Tuning an antibody against a plasmid stabilization protein

The target is a plasmid stabilization protein from the Microgenomates group, possibly one domain of it. Its site combines arginine-rich strands with loops carrying hydrophobic and charged side chains.

Target sequence: MYKILYSTRAAKSLKKIPKQNQIKIKTKIELLSKNPRVLGTIKLVDYPVARFRNRVGNYRILFDTDETSKSLDILDIRKRDESTYK

Starting antibody Fv: VH: EVQLVQSGAEVKKPGASVKVSCKASGYSLDDYSHHWVRQAPGQGLEWIGGIDPDLDFTKYRQKFQGRVTMTADTSTSTVYMELSSLRSEDTAVYYCARRSWIDLSGSSTPGLGVWGQGTLVTVSS VL: DVQVTQSPSSLSASVGDRVTITCRSSQSLLNNDGNTLFSWYLHKPGKAPQLLIYEVSNRASGVPDRFSGSGSGTDFTLTISSLQPEDFATYYCMQLTPYPYTFGQGTKVEIK

Modelled complex:
């Protein structure tokens, strides 16, 4: 089981999210701490923010795993938007 | 059926701009990155750049930096590439292609697996 | 930037021949977790490129068994074990990490 660590950015982002969605996000992070390879975990190659992404509802969790410290490092939490990306 | 359909051929004068569209069907644009590749007459394939709207991430080959803009409209399931300050050397067939990321929980095909039919852009005076 | 050098630039072959095409990268393409995102494409005039091999050695869906890929680090090979009439085309290798993504120069396979 990995120790859950939040970056300053991820912690701030989580606090701004409505509480009902915070609960869903934290539940997914608990699952990731037990097994980072849960359904929907995507490895991001050459992406500077994080190595992995998983989604929960309209949110995406950007994270790394560190096998030396056995930590799940939550680097950012972002809201997914339906708006046009231009 | 998964496919990419590109806009039609364009003829442009030097100094103009061109915007090529690439409409995706059979999948969600948010689940993949999309890349633009061109082939000039008698030349090989050249990667121009790519876009992943879910990651808010765009990357261009250095030689196109400042002249190329890639955008995506998830509501119409369409990606775009705009190339400005056109020169005769930009005469080429332009392709869009889809790339999957690596899915740790299942199988994935992390290559350029789905291609548009190509768009000929001719730049002549 | 990673340079990818492909050889030969062209070759002549007969149906049934074994064909080998090589690519060499200017730096190792082994990334974290051991994934090597190296791919091979077939391209015919007037058609879109077609993915043959991804991640060094995996055949894309619908690609016949006569196509195989191998390699590691800096050296990569596409092999066609018994060339068929539909295989006369130009072949490209491509690395898909790191940015910028780069193709080999291409290998034109022509009928002898």
């Amino acid at each position: 089981m990995y120790k859950i660590l939040y970056s300053t950015r991820a912690a701030k982002s989580l606090k701004k999210i409505p509480k009902q969605n915070q609960i869903k996000i934290k539940t997914k992070i608990e699952l990731l701490s037990k097994n980072p390879r849960v359904l929907g975990t995507i490895k991001l190659v050459d992406y500077p923010v994080a190595r992995f992404r998983n989604r929960v509802g309209n949110y995406r969790i950007l994270f790394d795993t560190d096998e030396t410290s056995k930590s799940l490092d939550i680097l950012d939490i972002r809201k997914r938007d339906e708006s046009t990306y231009k | 059926e998964v496919q990419l359909v590109q806009s039609g051929a364009e003829v442009k004068k030097p100094g103009a701009s061109v915007k090529v569209s690439c409409k995706a069907s059979g999948y969600s644009l948010d689940d993949y990155s999309h890349h633009w590749v061109r082939q000039a007459p008698g030349q090989g394939l050249e990667w121009i750049g790519g876009i992943d709207p879910d990651l808010d991430f765009t990357k261009y080959r250095q030689k196109f930096q400042g002249r190329v803009t890639m955008t995506a409209d998830t509501s119409t399931s369409t990606v775009y590439m705009e190339l400005s300050s056109l020169r005769s050397e930009d005469t080429a067939v332009y392709y869009c292609a889809r790339r999957s990321w690596i899915d740790l929980s299942g199988s994935s095909t992390p290559g350029l697996g789905v291609w548009g039919q190509g768009t000929l852009v001719t730049v002549s005076s | 930037d990673v340079q990818v050098t492909q050889s030969p630039s062209s070759l002549s072959a007969s149906v049934g021949d074994r064909v080998t095409i090589t690519c060499r990268s200017s730096q190792s393409l082994l990334n974290n977790d051991g994934n090597t995102l190296f791919s091979w494409y077939l391209h015919k005039p007037g058609k879109a490129p077609q993915l043959l091999i991804y991640e060094v050695s995996n055949r894309a869906s619908g690609v016949p068994d006569r196509f195989s890929g191998s390699g590691s680090g800096t050296d990569f090979t596409l092999t066609i074990s018994s060339l068929q009439p539909e295989d006369f085309a130009t072949y490209y290798c491509m690395q898909l990490t790191p940015y910028p993504y780069t193709f080999g120069q291409g290998t034109k396979v022509e009928i002898k």

The structures and binding effects here are computed, and none has been measured. Antibody residues carry VH or VL, unprefixed residues belong to the target, and numbering runs sequentially along each chain. Each mutant is built on and compared with the best design so far, the parent sequence, which changes only where stated.

Does binding survive VH D54I + VH L55V + VL D33Y intact?

Prediction: No, it weakens sharply. In CDR-H2, VH D54 forms salt bridges with R53, R55 and R60, while VH L55 rests against L44 and Y47. VL D33 pairs with K43. The mutant cannot be placed reliably, but removing acids that face positive charges is a plausible cause.

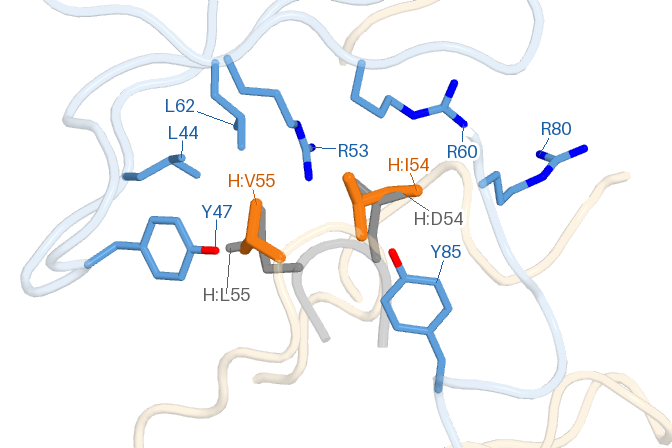
VH D54I + VH L55V near target L44, Y47, R53 and R60, with old side chains gray, new ones orange and target residues blue. Each close-up shows one of several predicted models, with close polar atoms joined by dashes; the text counts only contacts that most of the models share.

Would VH D30S + VL T97Y + VL Y99W hurt the binder's grip on the target?

Prediction: Yes, it would weaken binding. Serine cannot keep the salt bridge from VH D30 to R80, and both VL replacements add bulk where the original residues hydrogen-bond to D46. With no dependable structure for the mutant, either lost charge or crowding could be responsible.

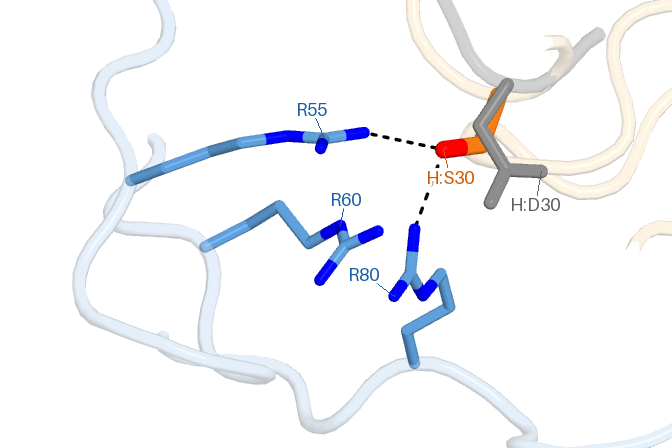
VH D30S with target R55, R60 and R80.

Is VH I102W + VL D33Q a gain or a loss for binding?

Prediction: Seemingly a large loss. Both original residues hold K43, VH I102 in CDR-H3 through packing and a backbone hydrogen bond, VL D33 through packing and a salt bridge. Tryptophan may be too bulky here, and glutamine lacks the charge, though the mutant's geometry is uncertain.

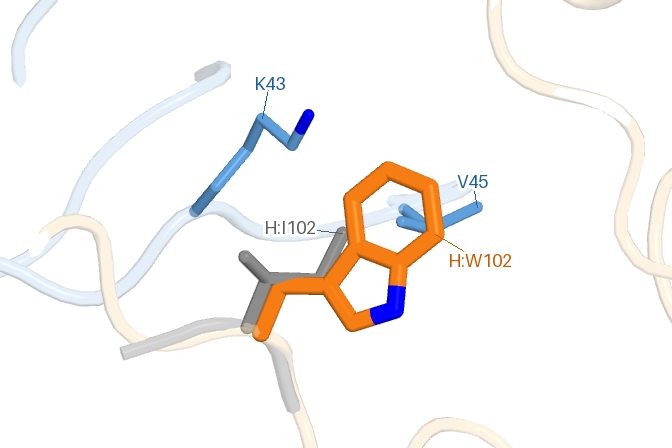
VH I102W beside target K43 and V45.

Does VH T58A + VH I102D damage the interface?

Prediction: Yes, binding likely suffers badly. VH T58 has no steady target contact, so suspicion falls on trading the isoleucine that lies against K43 for a short acid. No trustworthy complex emerges to confirm this, and VH T58A could act indirectly.

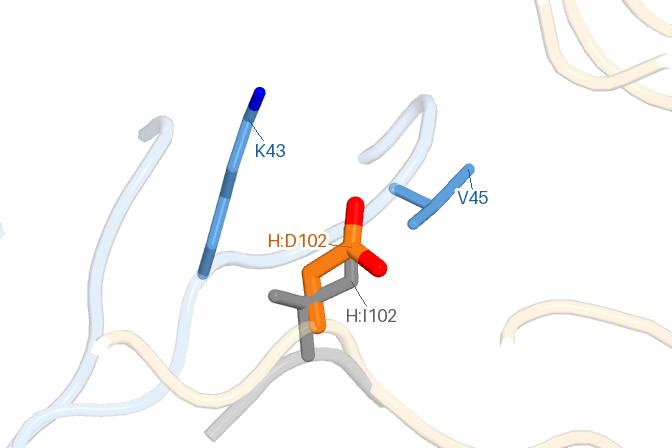
VH I102D beside target K43 and V45.

Does binding come through VH D54E + VH D56T intact?

Prediction: No, it weakens greatly, leaving no clear binding mode. VH D56 has no consistent partner in the parent sequence. Glutamate preserves the charge of VH D54 but reaches further, so the arginine cluster may be sensitive to length, although this pair does not isolate that effect.

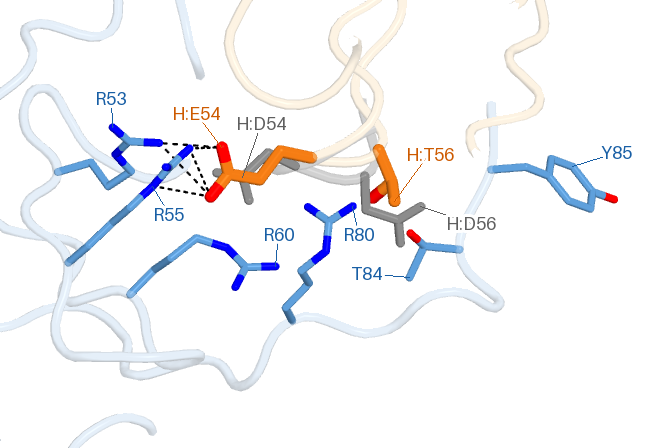
VH D54E + VH D56T with target R53, R55, R60 and T84.

Would VH I102E + VH L104S loosen the binder's grip?

Prediction: Yes, considerably. VH L104 nestles against R37, T41, K43 and F52, next to the contact between VH I102 and K43. Making both side chains polar may undo this packing, but the new arrangement cannot be modelled with confidence.

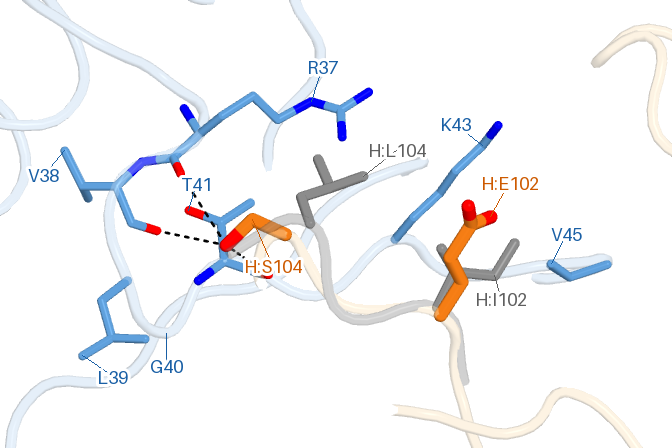
VH I102E + VH L104S near target R37, T41 and K43.

Is VH D52I a gain or a loss for binding?

Prediction: Seemingly a gain. The aspartate has no steady contact, and isoleucine only grazes Y47. Elsewhere, VH T71 meets Y85 and VL D33 meets R51, while some CDR-H3 packing is lost. Direct contacts explain little, but the benefit may come from removing an unpaired charge near the acidic D46. This mutant becomes the parent sequence.

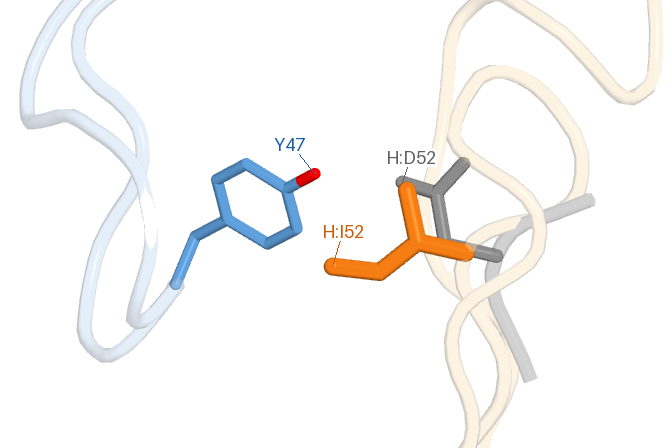
VH D52I beside target Y47.

Does VH D54Y + VH S105Y damage the interface?

Prediction: Yes, binding likely suffers severely. VH D54 now pairs with R80 as well as R53, R55 and R60, whereas VH S105 merely skims the loop from R37 to T41. The mutant has no reliable placement, and a bulky neutral ring among the arginines seems the likelier problem.

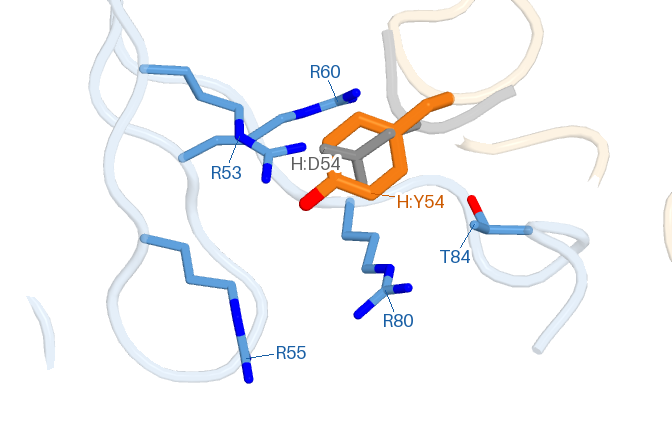
VH D54Y among target R53, R55, R60 and R80.

Does binding survive VH L104D + VL N35F intact?

Prediction: No, it weakens. The new aspartate forms a salt bridge with R37, but leucine's packing against F52 and backbone hydrogen bond to T41 disappear. Phenylalanine still touches K43 but cannot replace the hydrogen bond from VL N35. The added charge pair apparently fails to cover these losses.

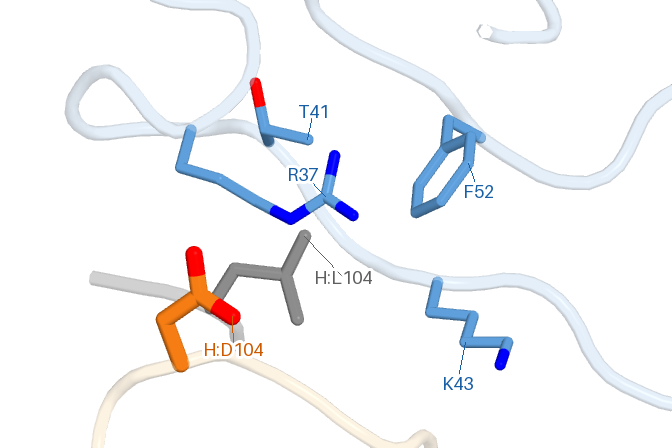
VH L104D with target R37, T41, K43 and F52.

Would VH D54Q hurt the binder's grip?

Prediction: Yes, it would weaken binding drastically, and no convincing complex remains. This replacement isolates the position. Glutamine can hydrogen-bond but cannot form aspartate's salt bridges. Together with the glutamate mutant, it suggests that the arginines need both a negative charge and a short side chain.

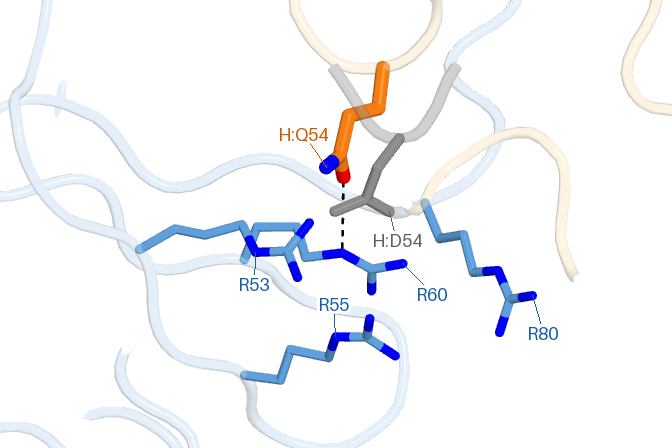
VH D54Q among target R53, R55, R60 and R80.

Is VH I102K + VH L104G + VL T97N a gain or a loss?

Prediction: Seemingly neither; a wash. Lysine keeps the packing and backbone hydrogen bond with K43, presumably helped by its long hydrocarbon stem. Glycine gives up packing against R37 and F52 but retains the backbone bond to T41. VL N97 lets go of V45 and D46. New contacts, including VH L55 against R60, may compensate.

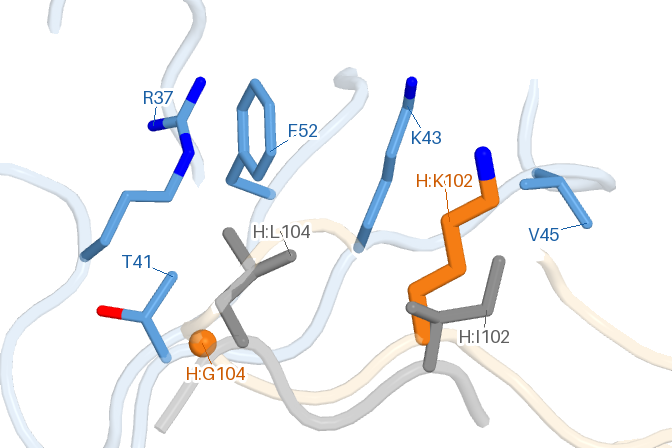
VH I102K + VH L104G near target R37, T41, K43 and F52.

Does VH D56S + VH I102A + VL Y101W harm the interface?

Prediction: Yes, binding likely suffers. Serine loses the contact VH D56 now makes with T84. Alanine only brushes I42 and K43, without isoleucine's backbone hydrogen bond. Tryptophan sits more closely against D46, and VH S33 gains a hydrogen bond there, but the looser hold on K43 may outweigh that.

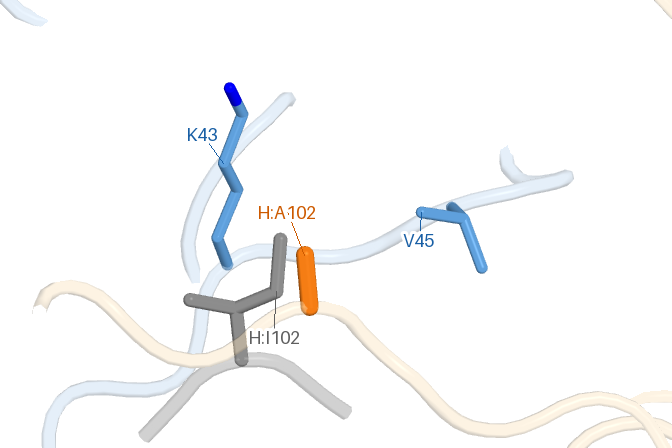
VH I102A beside target K43 and V45.

Does binding survive VL N35Y intact?

Prediction: No, it weakens. Tyrosine, like phenylalanine earlier, lies against K43 without asparagine's hydrogen bond. Nearby VL D33 also loses its backbone bond to K43 and its packing against R51, suggesting that a ring here disturbs the polar contacts of CDR-L1.

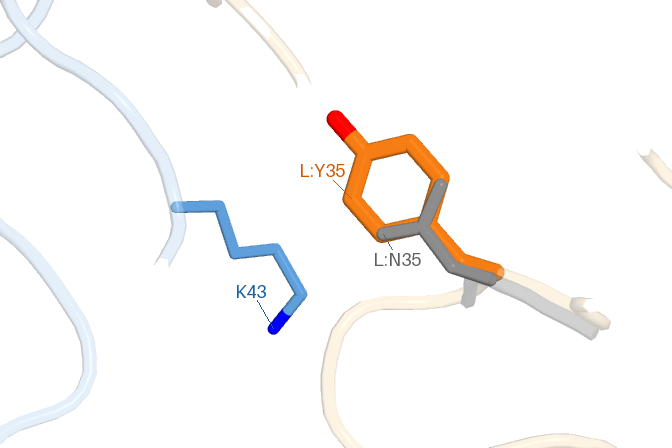
VL N35Y beside target K43.

Would VH I102L + VH S105N + VL L96I hurt the binder's grip?

Prediction: No, binding should hold steady. Leucine preserves the K43 contacts and reaches V45, while asparagine turns serine's glancing contact into hydrogen bonds with the backbone of R37 and V38. VL I96 loses a faint contact with V45 and D46, and VL T97 releases both. Gains and losses appear to cancel.

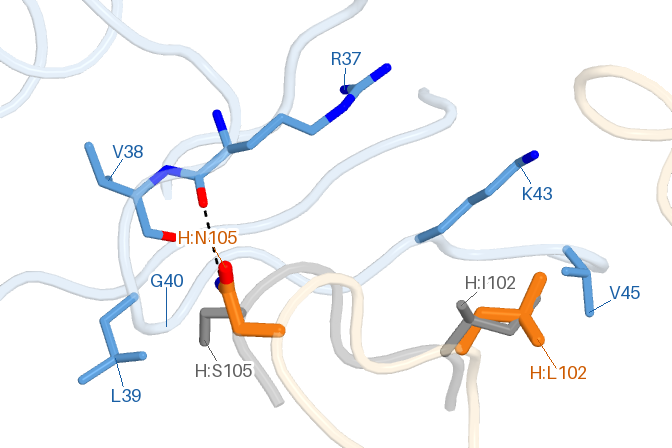
VH I102L + VH S105N near target R37, V38, K43 and V45.

Is VH P53G a gain or a loss for binding?

Prediction: Seemingly a loss. Proline's backbone hydrogen-bonds to R80, whereas glycine just grazes Y47. Despite new contacts elsewhere, neighboring VH D54 loses its salt bridges to R55 and R80. The rigid proline probably helps aim that aspartate.

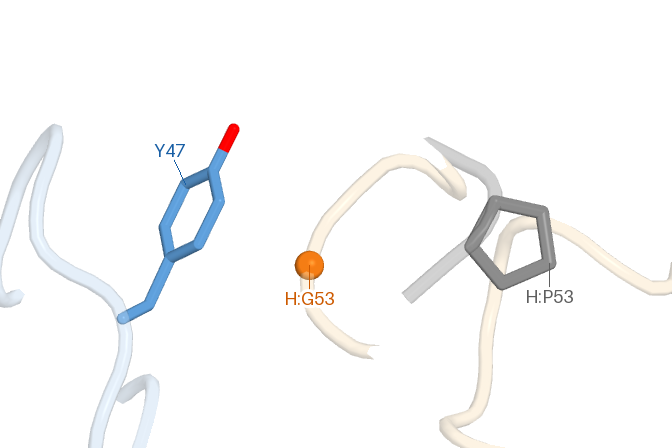
VH P53G near target Y47, with the old binder overlaid on the new pose.

Does VL D33N + VL L37Y damage the interface?

Prediction: No, it likely benefits binding greatly. Asparagine stays against R51 but gives up the salt bridge there and the K43 contacts. Tyrosine covers V45, as leucine does. Meanwhile, D46 trades its hydrogen bond with VL T97 for bonds with VH S33 and VH H35. The larger ring may seat this target loop better, though neither replacement can take sole credit. Both enter the parent sequence.

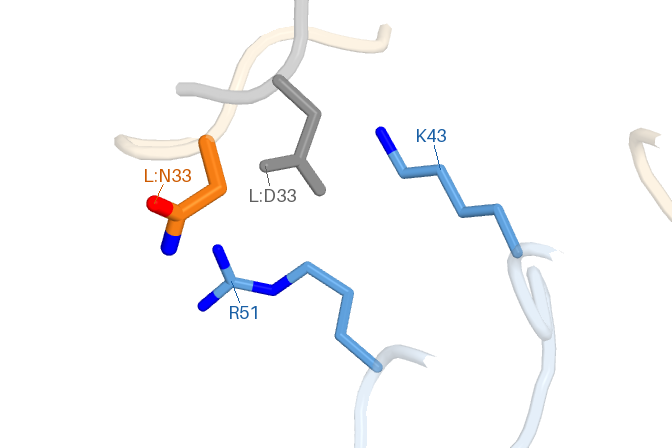
VL D33N with target K43 and R51.

Does binding come through VH I52E + VL Y101F intact?

Prediction: No, it weakens sharply. VH I52 now rests against D46 and Y47, while VL Y101 hardly reaches V45 and D46. The mutant's structure is uncertain, but repulsion between glutamate and D46 would fit the earlier benefit of removing aspartate from this position.

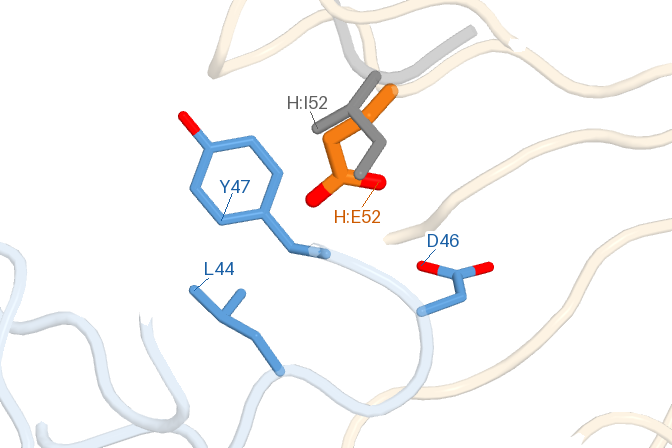
VH I52E near target L44, D46 and Y47.

Would VH P110T + VL N31D + VL N33D hurt the binder's grip?

Prediction: No, it would improve it. VL D31 forms a salt bridge with R51, where asparagine has no steady contact, and the restored VL D33 pairs with K43 and R51. Threonine touches V45 less than proline does, VH R99 gains a salt bridge to D46, and VL N35 loses its hydrogen bond to K43. Better charge matching is a plausible reason, and all three replacements are kept.

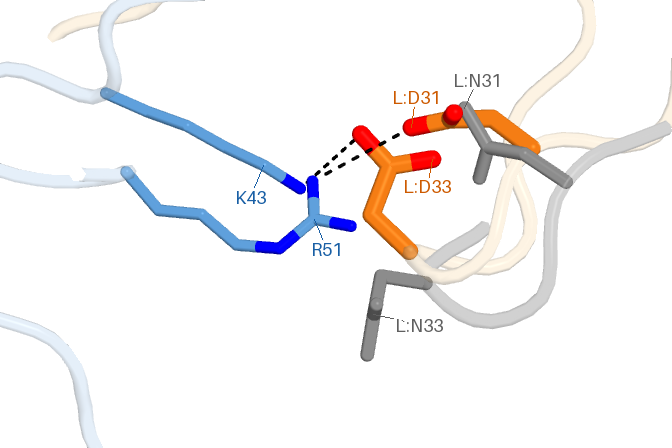
VL N31D + VL N33D with target K43 and R51.

That mutant is the best design overall, predicted to bind far better than the start. Its net replacements are VH D52I + VH P110T + VL N31D + VL L37Y.

Final sequence: VH: EVQLVQSGAEVKKPGASVKVSCKASGYSLDDYSHHWVRQAPGQGLEWIGGIIPDLDFTKYRQKFQGRVTMTADTSTSTVYMELSSLRSEDTAVYYCARRSWIDLSGSSTTGLGVWGQGTLVTVSS VL: DVQVTQSPSSLSASVGDRVTITCRSSQSLLDNDGNTYFSWYLHKPGKAPQLLIYEVSNRASGVPDRFSGSGSGTDFTLTISSLQPEDFATYYCMQLTPYPYTFGQGTKVEIK

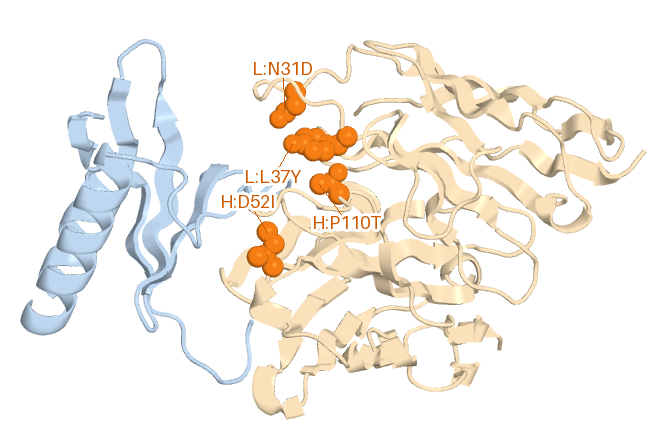
The whole final complex, with the target pale blue, the binder pale orange and side chains that differ from the start as orange spheres.

Against this target, the predictions favor acids placed directly opposite basic residues. The clearest case is VH D54 among R53, R55, R60 and R80, with VH P53 beside it and support from VH D30 and VH D31. VL D31 and VL D33 suit the patch formed by K43 and R51, although asparagine is also tolerated at VL 33.

Along the target loop from I42 to P48, they favor hydrophobic and aromatic packing from VH I52, VH L55, VH F57, VH W101 and VL Y37, with polar partners for D46 such as VH S33, VH H35 and VH R99. VH 102 does best with a side chain that preserves the backbone bond to K43, as isoleucine, leucine and lysine do.

The predictions argue against replacing VH D54, putting glycine at VH 53 or placing a ring at VL 35. On the less direct evidence of combined replacements, they also disfavor an acid at VH 52, and acids, alanine or tryptophan at VH 102.